The target is an N-acetyltransferase from Macrococcus.

Target sequence: MPITIRTAEINDFDSIYKIDDEIYKSELYFISTLKEWHAEDKNKYKENLLTKICDPQSQFLVATMNNEVIGYIVAYRSNRMRTQHNRSITMGLASHSRGKGIGKQLLREIISWAINNDSVENLCLGVLSTNIKAIKLYKSCGFTEEGRFVNEYKFGEHYVDDIYMKLNVKSVVCE

Starting minibinder sequence: MSAYARRHRRVLARALREDLEKYGSPEGVFENANDNIRLALAVAARMQGRPPTDETYRAIIVDYLAD

Structure prediction before any mutation:
């Protein structure tokens, strides 16, 4: 079945929320607890999605199969002028769509967008040290570890590092 | 008008045009607007300095579908 990648639209918000809710319910790779996620103001959450779709210096893509949203990726900026050469990445996949290369396809599309956007110098993300598959994916696309906060989060009796990864999109084009 | 406001108008208008195909008229679009469309209408009203009322939402729908 072919996958279509397109810009996110307002009618994607419920599907994006469902993907995030599924990820939070796993309690493996998000820093918020399920209780904290359920306390999140859903209107504020959706307004933040709308802001990211509508910022011309952000890019928000969905992957669809049979008109079902099965994954998303967003590159967004803070409102601080001194950091606006950077974009932060957030990505989510529906559980039934994992392991099929969809994350890599979404990430490649965001990298291509960033290369073609003169205002973007770096793509940045945080990933938990236990998320081995995500780390491998990011490394396969050229991301490198730029920093690490050791034992930043406690999951029961285990500690997890917060890893900061970065890709310089200007150096990817030039050798 | 800011670049954000122009893109917000474009994004919302696209969703409204899709609903117009389903519901046949601007009033049908208003009456069948889901929570996400209503959120986007509320944001548009706020950016225009207008009250977040059904009358404002109907007016925005008509205006945005006219293009």
């Amino acid at each position: 079945m072919p996958i279509t990648i397109r810009t996110a639209e307002i009618n994607d918000f419920d599907s994006i929320y469902k993907i995030d809710d599924e990820i939070y319910k796993s309690e493996l790779y998000f820093i918020s607890t399920l209780k904290e996620w359920h306390a999140e103001d859903k209107n504020k959450y959706k307004e933040n999605l709308l802001t990211k779709i509508c910022d011309p210096q952000s890019q928000f893509l969905v992957a669809t199969m049979n008109n079902e949203v099965i994954g998303y990726i967003v590159a967004y900026r803070s409102n601080r002028m001194r950091t606006q050469h950077n974009r932060s990445i957030t990505m989510g996949l529906a559980s039934h769509s994992r392991g099929k290369g969809i994350g890599k396809q979404l990430l490649r599309e965001i990298i291509s967008w960033a290369i073609n956007n003169d205002s973007v110098e770096n793509l940045c993300l945080g990933v938990l040290s236990t998320n081995i598959k995500a780390i491998k994916l990011y490394k396969s696309c050229g991301f490198t570890e730029e920093g690490r906060f050791v034992n930043e989060y406690k999951f029961g009796e285990h500690y997890v590092d917060d890893i900061y990864m970065k890709l310089n999109v200007k150096s990817v084009v030039c050798e | 008008m800011s670049a954000y406001a122009r893109r917000h108008r474009r994004v919302l208008a696209r969703a409204l045009r899709e609903d117009l195909e389903k519901y046949g008229s601007p009033e049908g679009v208003f009456e069948n607007a889901n929570d996400n469309i209503r959120l986007a209408l509320a944001v548009a009203a706020r950016m225009q300095g207008r009250p977040p009322t059904d009358e404002t939402y109907r007016a925005i729908i008509v205006d945005y579908l006219a293009d």

All structures and effects described here come from a structure prediction model, and real binding may differ.

## Variant 1: positions 4 and 18

Tyr4Phe and Glu18Arg, both in the binder's first helix, were together predicted to be harmless. Tyr4 had rested against the target's Thr51 and Cys54, and phenylalanine kept those contacts while reaching Asp55, suggesting that the hydroxyl was dispensable. Arg18 removed a negative charge near the target's Glu9 but found no stable partner. The starting design remained the baseline.

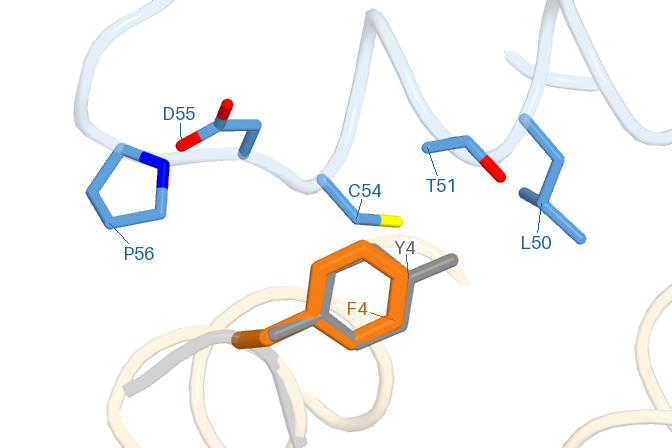
Tyr4Phe is shown near the target's Thr51, Cys54 and Asp55, with the old side chain gray, the new one orange and target residues blue. These views use one predicted model apiece and draw its polar contacts as dashes; a bond that most other predictions lack is treated as absent in the text.

## Variant 2: positions 7 and 39

Predicted affinity fell with Arg7Val and Leu39Tyr. In helix 1, Arg7 had spanned the target's Cys54 and Pro56, whereas the shorter valine reached only Cys54. In helix 3, Leu39 had lain against the target's Lys46 and Glu47, and tyrosine added Asn43 and Leu50.

Some contacts formed elsewhere, but the binder lost hydrogen bonds from Asn34 to target Asn11 and from Asn36 to target Lys46, along with the salt bridge from Arg46 to target Glu47. The larger ring may have displaced these polar pairs. Neither mutation was kept.

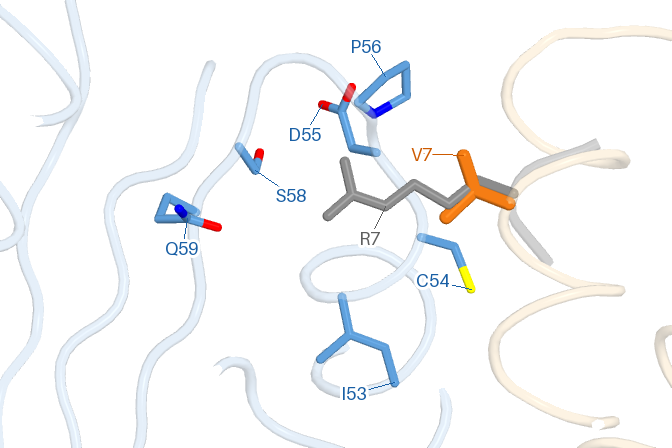
Arg7Val is shown beside the target's Ile53, Cys54 and Pro56.

## Variant 3: positions 4, 8 and 18

Combining Tyr4Phe, His8Gln and Glu18Lys left predicted affinity essentially unchanged. Phe4 again reached the target's Asp55. In helix 1, His8 had touched the target's Leu50 and Cys54, but glutamine retained only Cys54. Lys18 replaced the like-charge pairing with target Glu9 by a salt bridge. Better electrostatics may have offset poorer packing, and the baseline stayed as it was.

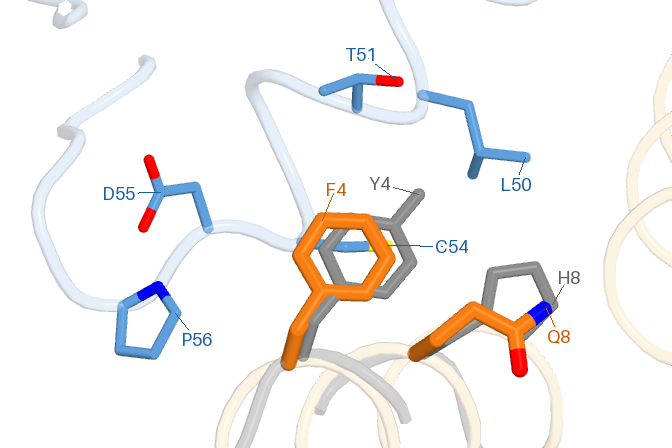
Tyr4Phe and His8Gln are shown with the target's Leu50, Thr51, Cys54 and Asp55.

## Variant 4: positions 14, 18 and 40

Arg14Phe, Glu18Asn and Ala40Leu produced a large predicted loss and were discarded. The model could not place this binder reliably, so only the old contacts offered clues. Arg14, in helix 1, had formed a salt bridge with the target's Glu9, which neither phenylalanine nor the neutral Asn18 could replace. Ala40, in helix 3, had grazed the target's Ile10 and Leu50, where leucine may have been too bulky.

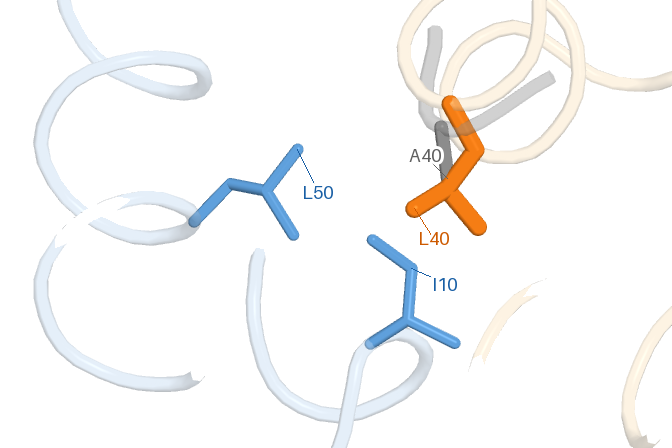
Ala40Leu is shown next to the target's Ile10 and Leu50.

## Variant 5: positions 15, 36 and 39

The combination of Ala15Ser, Asn36Asp and Leu39Phe was predicted to be very harmful, and its binding mode was uncertain. Ala15, in helix 1, had only brushed the target's Asn11. Asn36, in helix 3, had been more involved, lying against the target's Phe13 and Lys46 and hydrogen bonding to Asp14 and Lys46. Aspartate lacks the amide's hydrogen bond donor and would face Asp14 with a like charge. That was a plausible cause, although Phe39 also added bulk nearby. The baseline was retained.

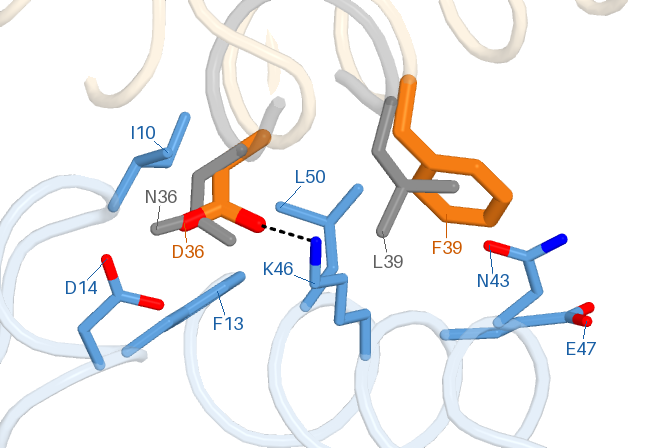
Asn36Asp and Leu39Phe are shown among the target's Phe13, Asp14, Lys46 and Glu47.

## Variant 6: positions 7, 12 and 14

Predicted affinity dropped sharply with Arg7Ala, Leu12Phe and Arg14Tyr, all in helix 1. No dependable complex emerged. Alanine removed most of the side chain that had covered the target's Cys54 and Pro56, phenylalanine enlarged the one against Ile10, and tyrosine removed the charge paired with Glu9. Any of these could have contributed, and none was adopted.

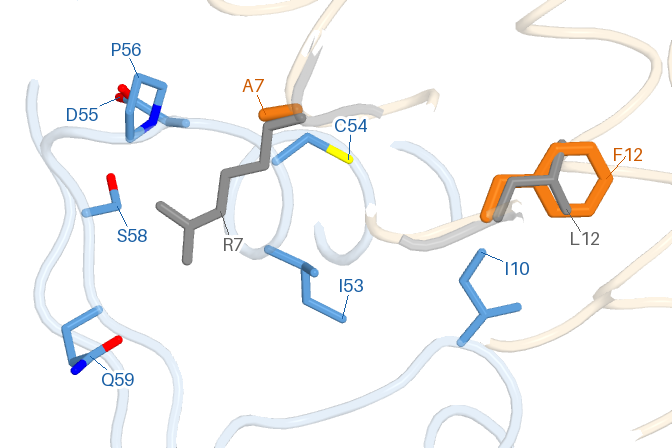
Arg7Ala and Leu12Phe are shown with the target's Ile10, Cys54 and Pro56.

## Variant 7: positions 4, 36 and 40

A large predicted loss followed Tyr4Phe, Asn36Tyr and Ala40Leu, so the baseline stood. The binder's placement was again unreliable. Since Phe4 had been tolerated earlier, suspicion fell on helix 3. Tyrosine was unlikely to reproduce the hydrogen bonds of Asn36 with the target's Asp14 and Lys46, and Leu40 may have crowded the target's Ile10 and Leu50.

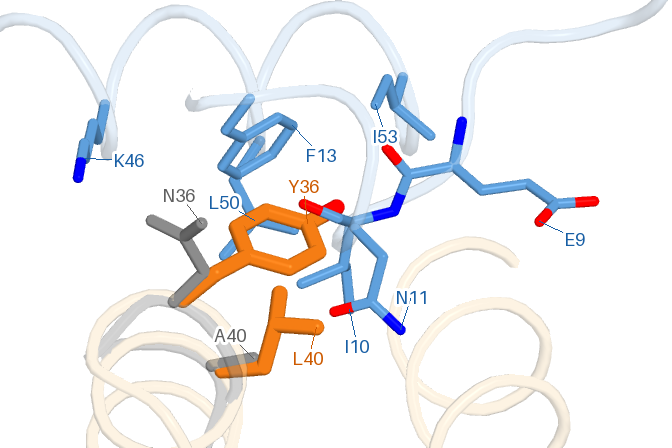
Asn36Tyr and Ala40Leu, overlaid on the baseline's pose, are shown near the target's Ile10, Phe13, Lys46 and Leu50.

## Variant 8: positions 7 and 14

Arg7Tyr with Arg14Lys was predicted to be harmful. Tyr7 still lay against the target's Cys54 and Pro56, and Lys14 still formed a salt bridge with Glu9, so the contacts did not explain the decline. Both arginines stayed in the baseline.

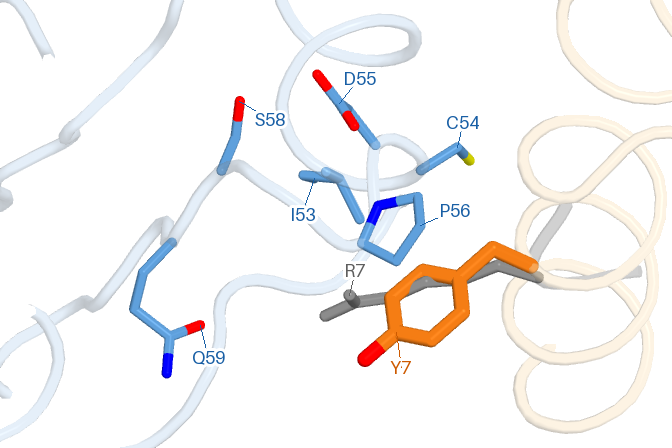
Arg7Tyr is shown beside the target's Cys54 and Pro56.

## Variant 9: positions 7 and 39

With Arg7Pro and Leu39Gln, predicted affinity fell steeply, and the model settled on no trustworthy arrangement. Proline lacks a backbone amide hydrogen and may have distorted helix 1 where it met the target's Cys54 and Pro56. Glutamine put a polar group where leucine had contacted the target's Lys46 and Glu47, whose side chains have nonpolar stems. The pair was rejected.

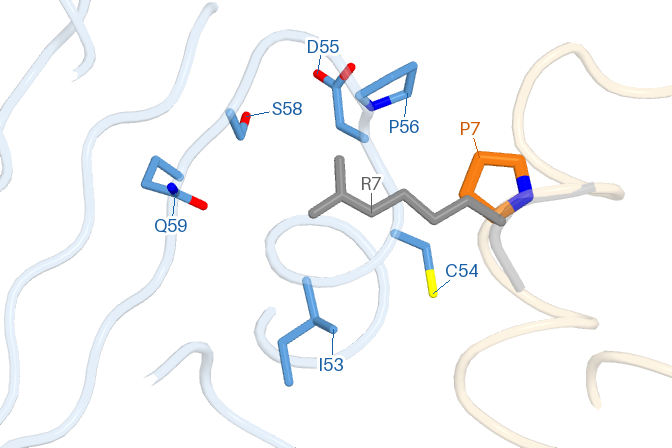
Arg7Pro, overlaid on the baseline's pose, is shown near the target's Cys54 and Pro56.

## Variant 10: positions 4, 7 and 39

Tyr4Thr, Arg7Met and Leu39Phe gave a predicted loss and were not kept. Threonine gave up the ring's packing against the target's Thr51 and Cys54, only skimming Cys54 and Pro56. Met7 held Cys54 but lost Pro56. Phe39 added the target's Asn43 and Leu50, yet the binder's Asn36 no longer packed against target Lys46. As with Tyr39, a broader contact at this position came with a disturbed neighbor.

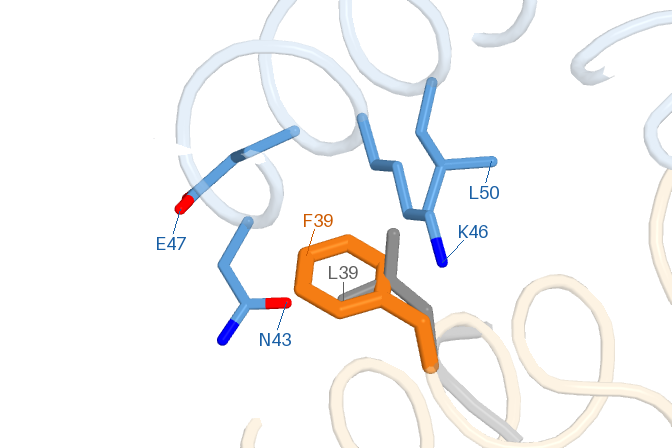
Leu39Phe is shown among the target's Asn43, Lys46, Glu47 and Leu50.

## Variant 11: positions 4, 36 and 39

Together, Tyr4Phe, Asn36Asp and Leu39Phe were predicted to be strongly harmful, leaving the baseline in place. The complex could not be modelled with confidence. Phe4 and Phe39 had each appeared in variants that still docked, whereas no variant lacking Asn36 did. This strengthened the inference that its neutral amide suited the site between the target's Asp14 and Lys46.

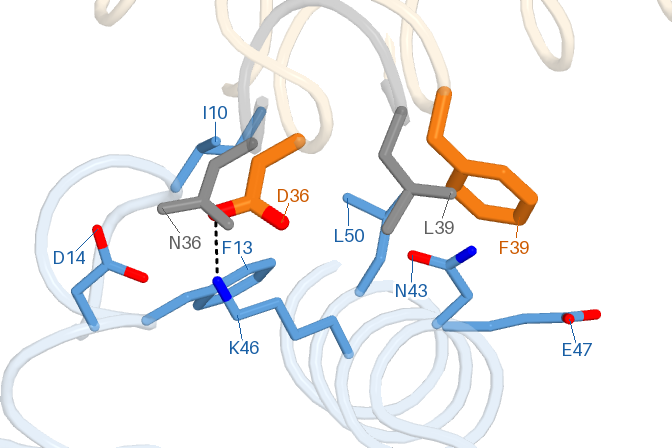
Asn36Asp and Leu39Phe are shown with the target's Phe13, Asp14, Lys46 and Glu47.

## Variant 12: positions 8 and 18

Predicted affinity rose with His8Phe and Glu18Lys. Phenylalanine contacted the target's Leu50 and Cys54 as histidine had, but offered this nonpolar patch a more hydrophobic ring. Lys18 again formed a salt bridge with target Glu9. The binder's Tyr4 also reached target Asp55, and Leu39 reached target Asn43.

Lys18 had brought no net predicted gain alongside Phe4 and Gln8, which suggested that position 8 mattered, though neither mutation was tested alone. This variant became the baseline.

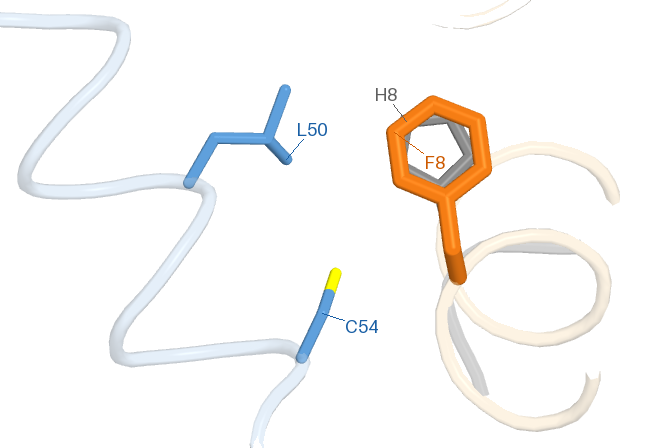
His8Phe is shown against the target's Leu50 and Cys54.

## Variant 13: positions 33, 52 and 66

Ala33Leu, Pro52Glu and Ala66Ser were jointly predicted to be helpful. Positions 33 and 52 lay in binder loops and position 66 in helix 4, and none made lasting contact with the target before or after. The binder's Ile37, however, now rested against target Ile10. A subtle adjustment of the fold may have been responsible, but the contacts did not show how. All three mutations joined the baseline.

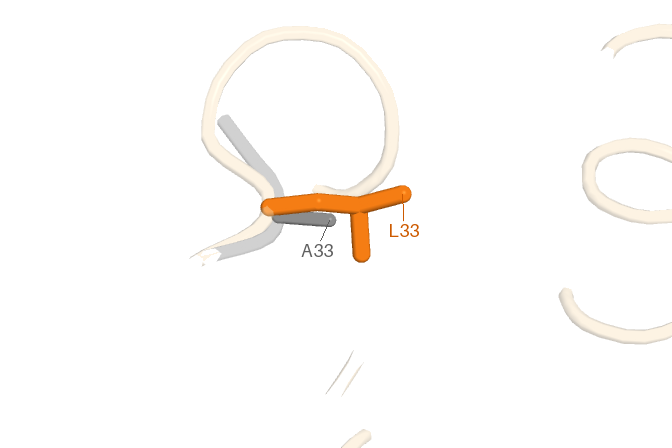
Ala33Leu is shown with no target residue close enough to draw.

## Variant 14: positions 8, 13 and 43

Adding Phe8Tyr, Ala13Arg and Val43Ile led to a predicted loss. Tyr8 kept the target's Leu50 and Cys54 but brought a hydroxyl toward that nonpolar surface. Position 13, in helix 1, stayed clear of the target. In helix 3, Val43 had touched the target's Glu47 and Leu50, while the larger isoleucine kept only Glu47, and the binder's Ile37 lost target Ile10. Helix 3 may have fitted less closely, and the baseline was unchanged.

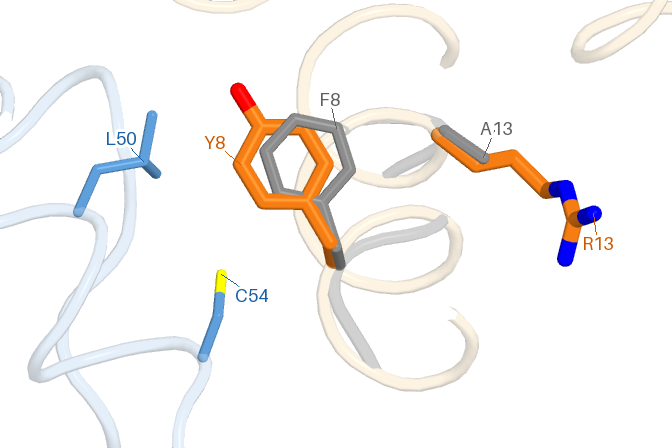
Phe8Tyr and Ala13Arg are shown with the target's Leu50 and Cys54.

## Variant 15: positions 3 and 8

The pair Ala3Asp and Phe8Gln lowered predicted affinity and was dropped. Near the start of helix 1, aspartate grazed the target's Pro56 just as alanine had. Gln8 lost the target's Leu50, as in variant 3, making removal of the hydrophobic ring the likelier cause.

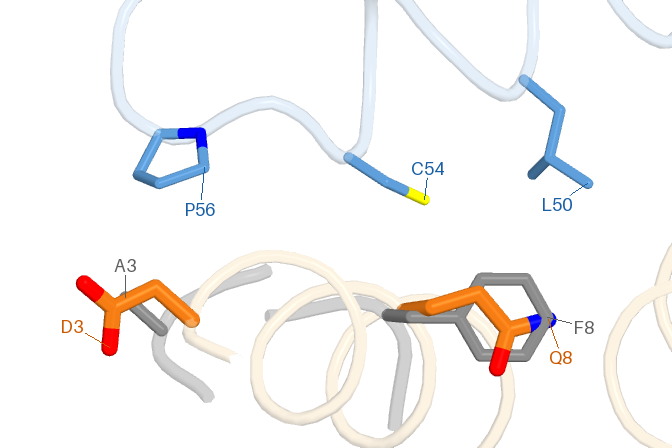
Phe8Gln and Ala3Asp are shown near the target's Leu50, Cys54 and Pro56.

## The resulting design

Variant 13 was the best overall, carrying His8Phe, Glu18Lys, Ala33Leu, Pro52Glu and Ala66Ser. Its interface was modelled with confidence, and its predicted gain over the starting design was large.

Final sequence: MSAYARRFRRVLARALRKDLEKYGSPEGVFENLNDNIRLALAVAARMQGRPETDETYRAIIVDYLSD

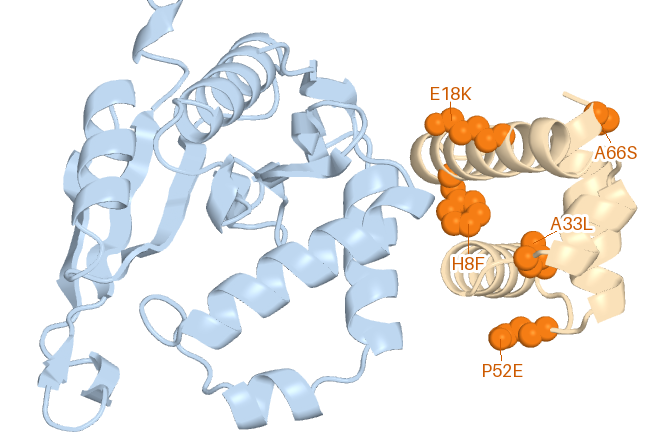
The final complex is shown with the target pale blue, the binder pale orange and the side chains that differ from the start as orange spheres.

## What the target wants

The predictions favored nonpolar cover for the target's Ile10, Leu50, Ile53 and Cys54. The binder supplied it with an aromatic ring at position 4, phenylalanine at 8, and Val11, Leu12, Ile37 and Val43. Arg7 lay across target Cys54 and Pro56 and, in the final design, hydrogen bonded to the backbone of Ile53.

Around this patch, the favored design paired Lys18 with target Glu9 and Arg46 with target Glu47. Neutral amides completed the interface, with Asn34 bonding to target Asn11 and Asn36 to target Asp14 and Lys46.

The predictions argued against replacing Arg7, Arg14, Asn36 or Leu39, enlarging Ala40 or Val43, and exchanging Phe8 for a more polar residue. Because these mutations were always made in combination, each warning remains an inference.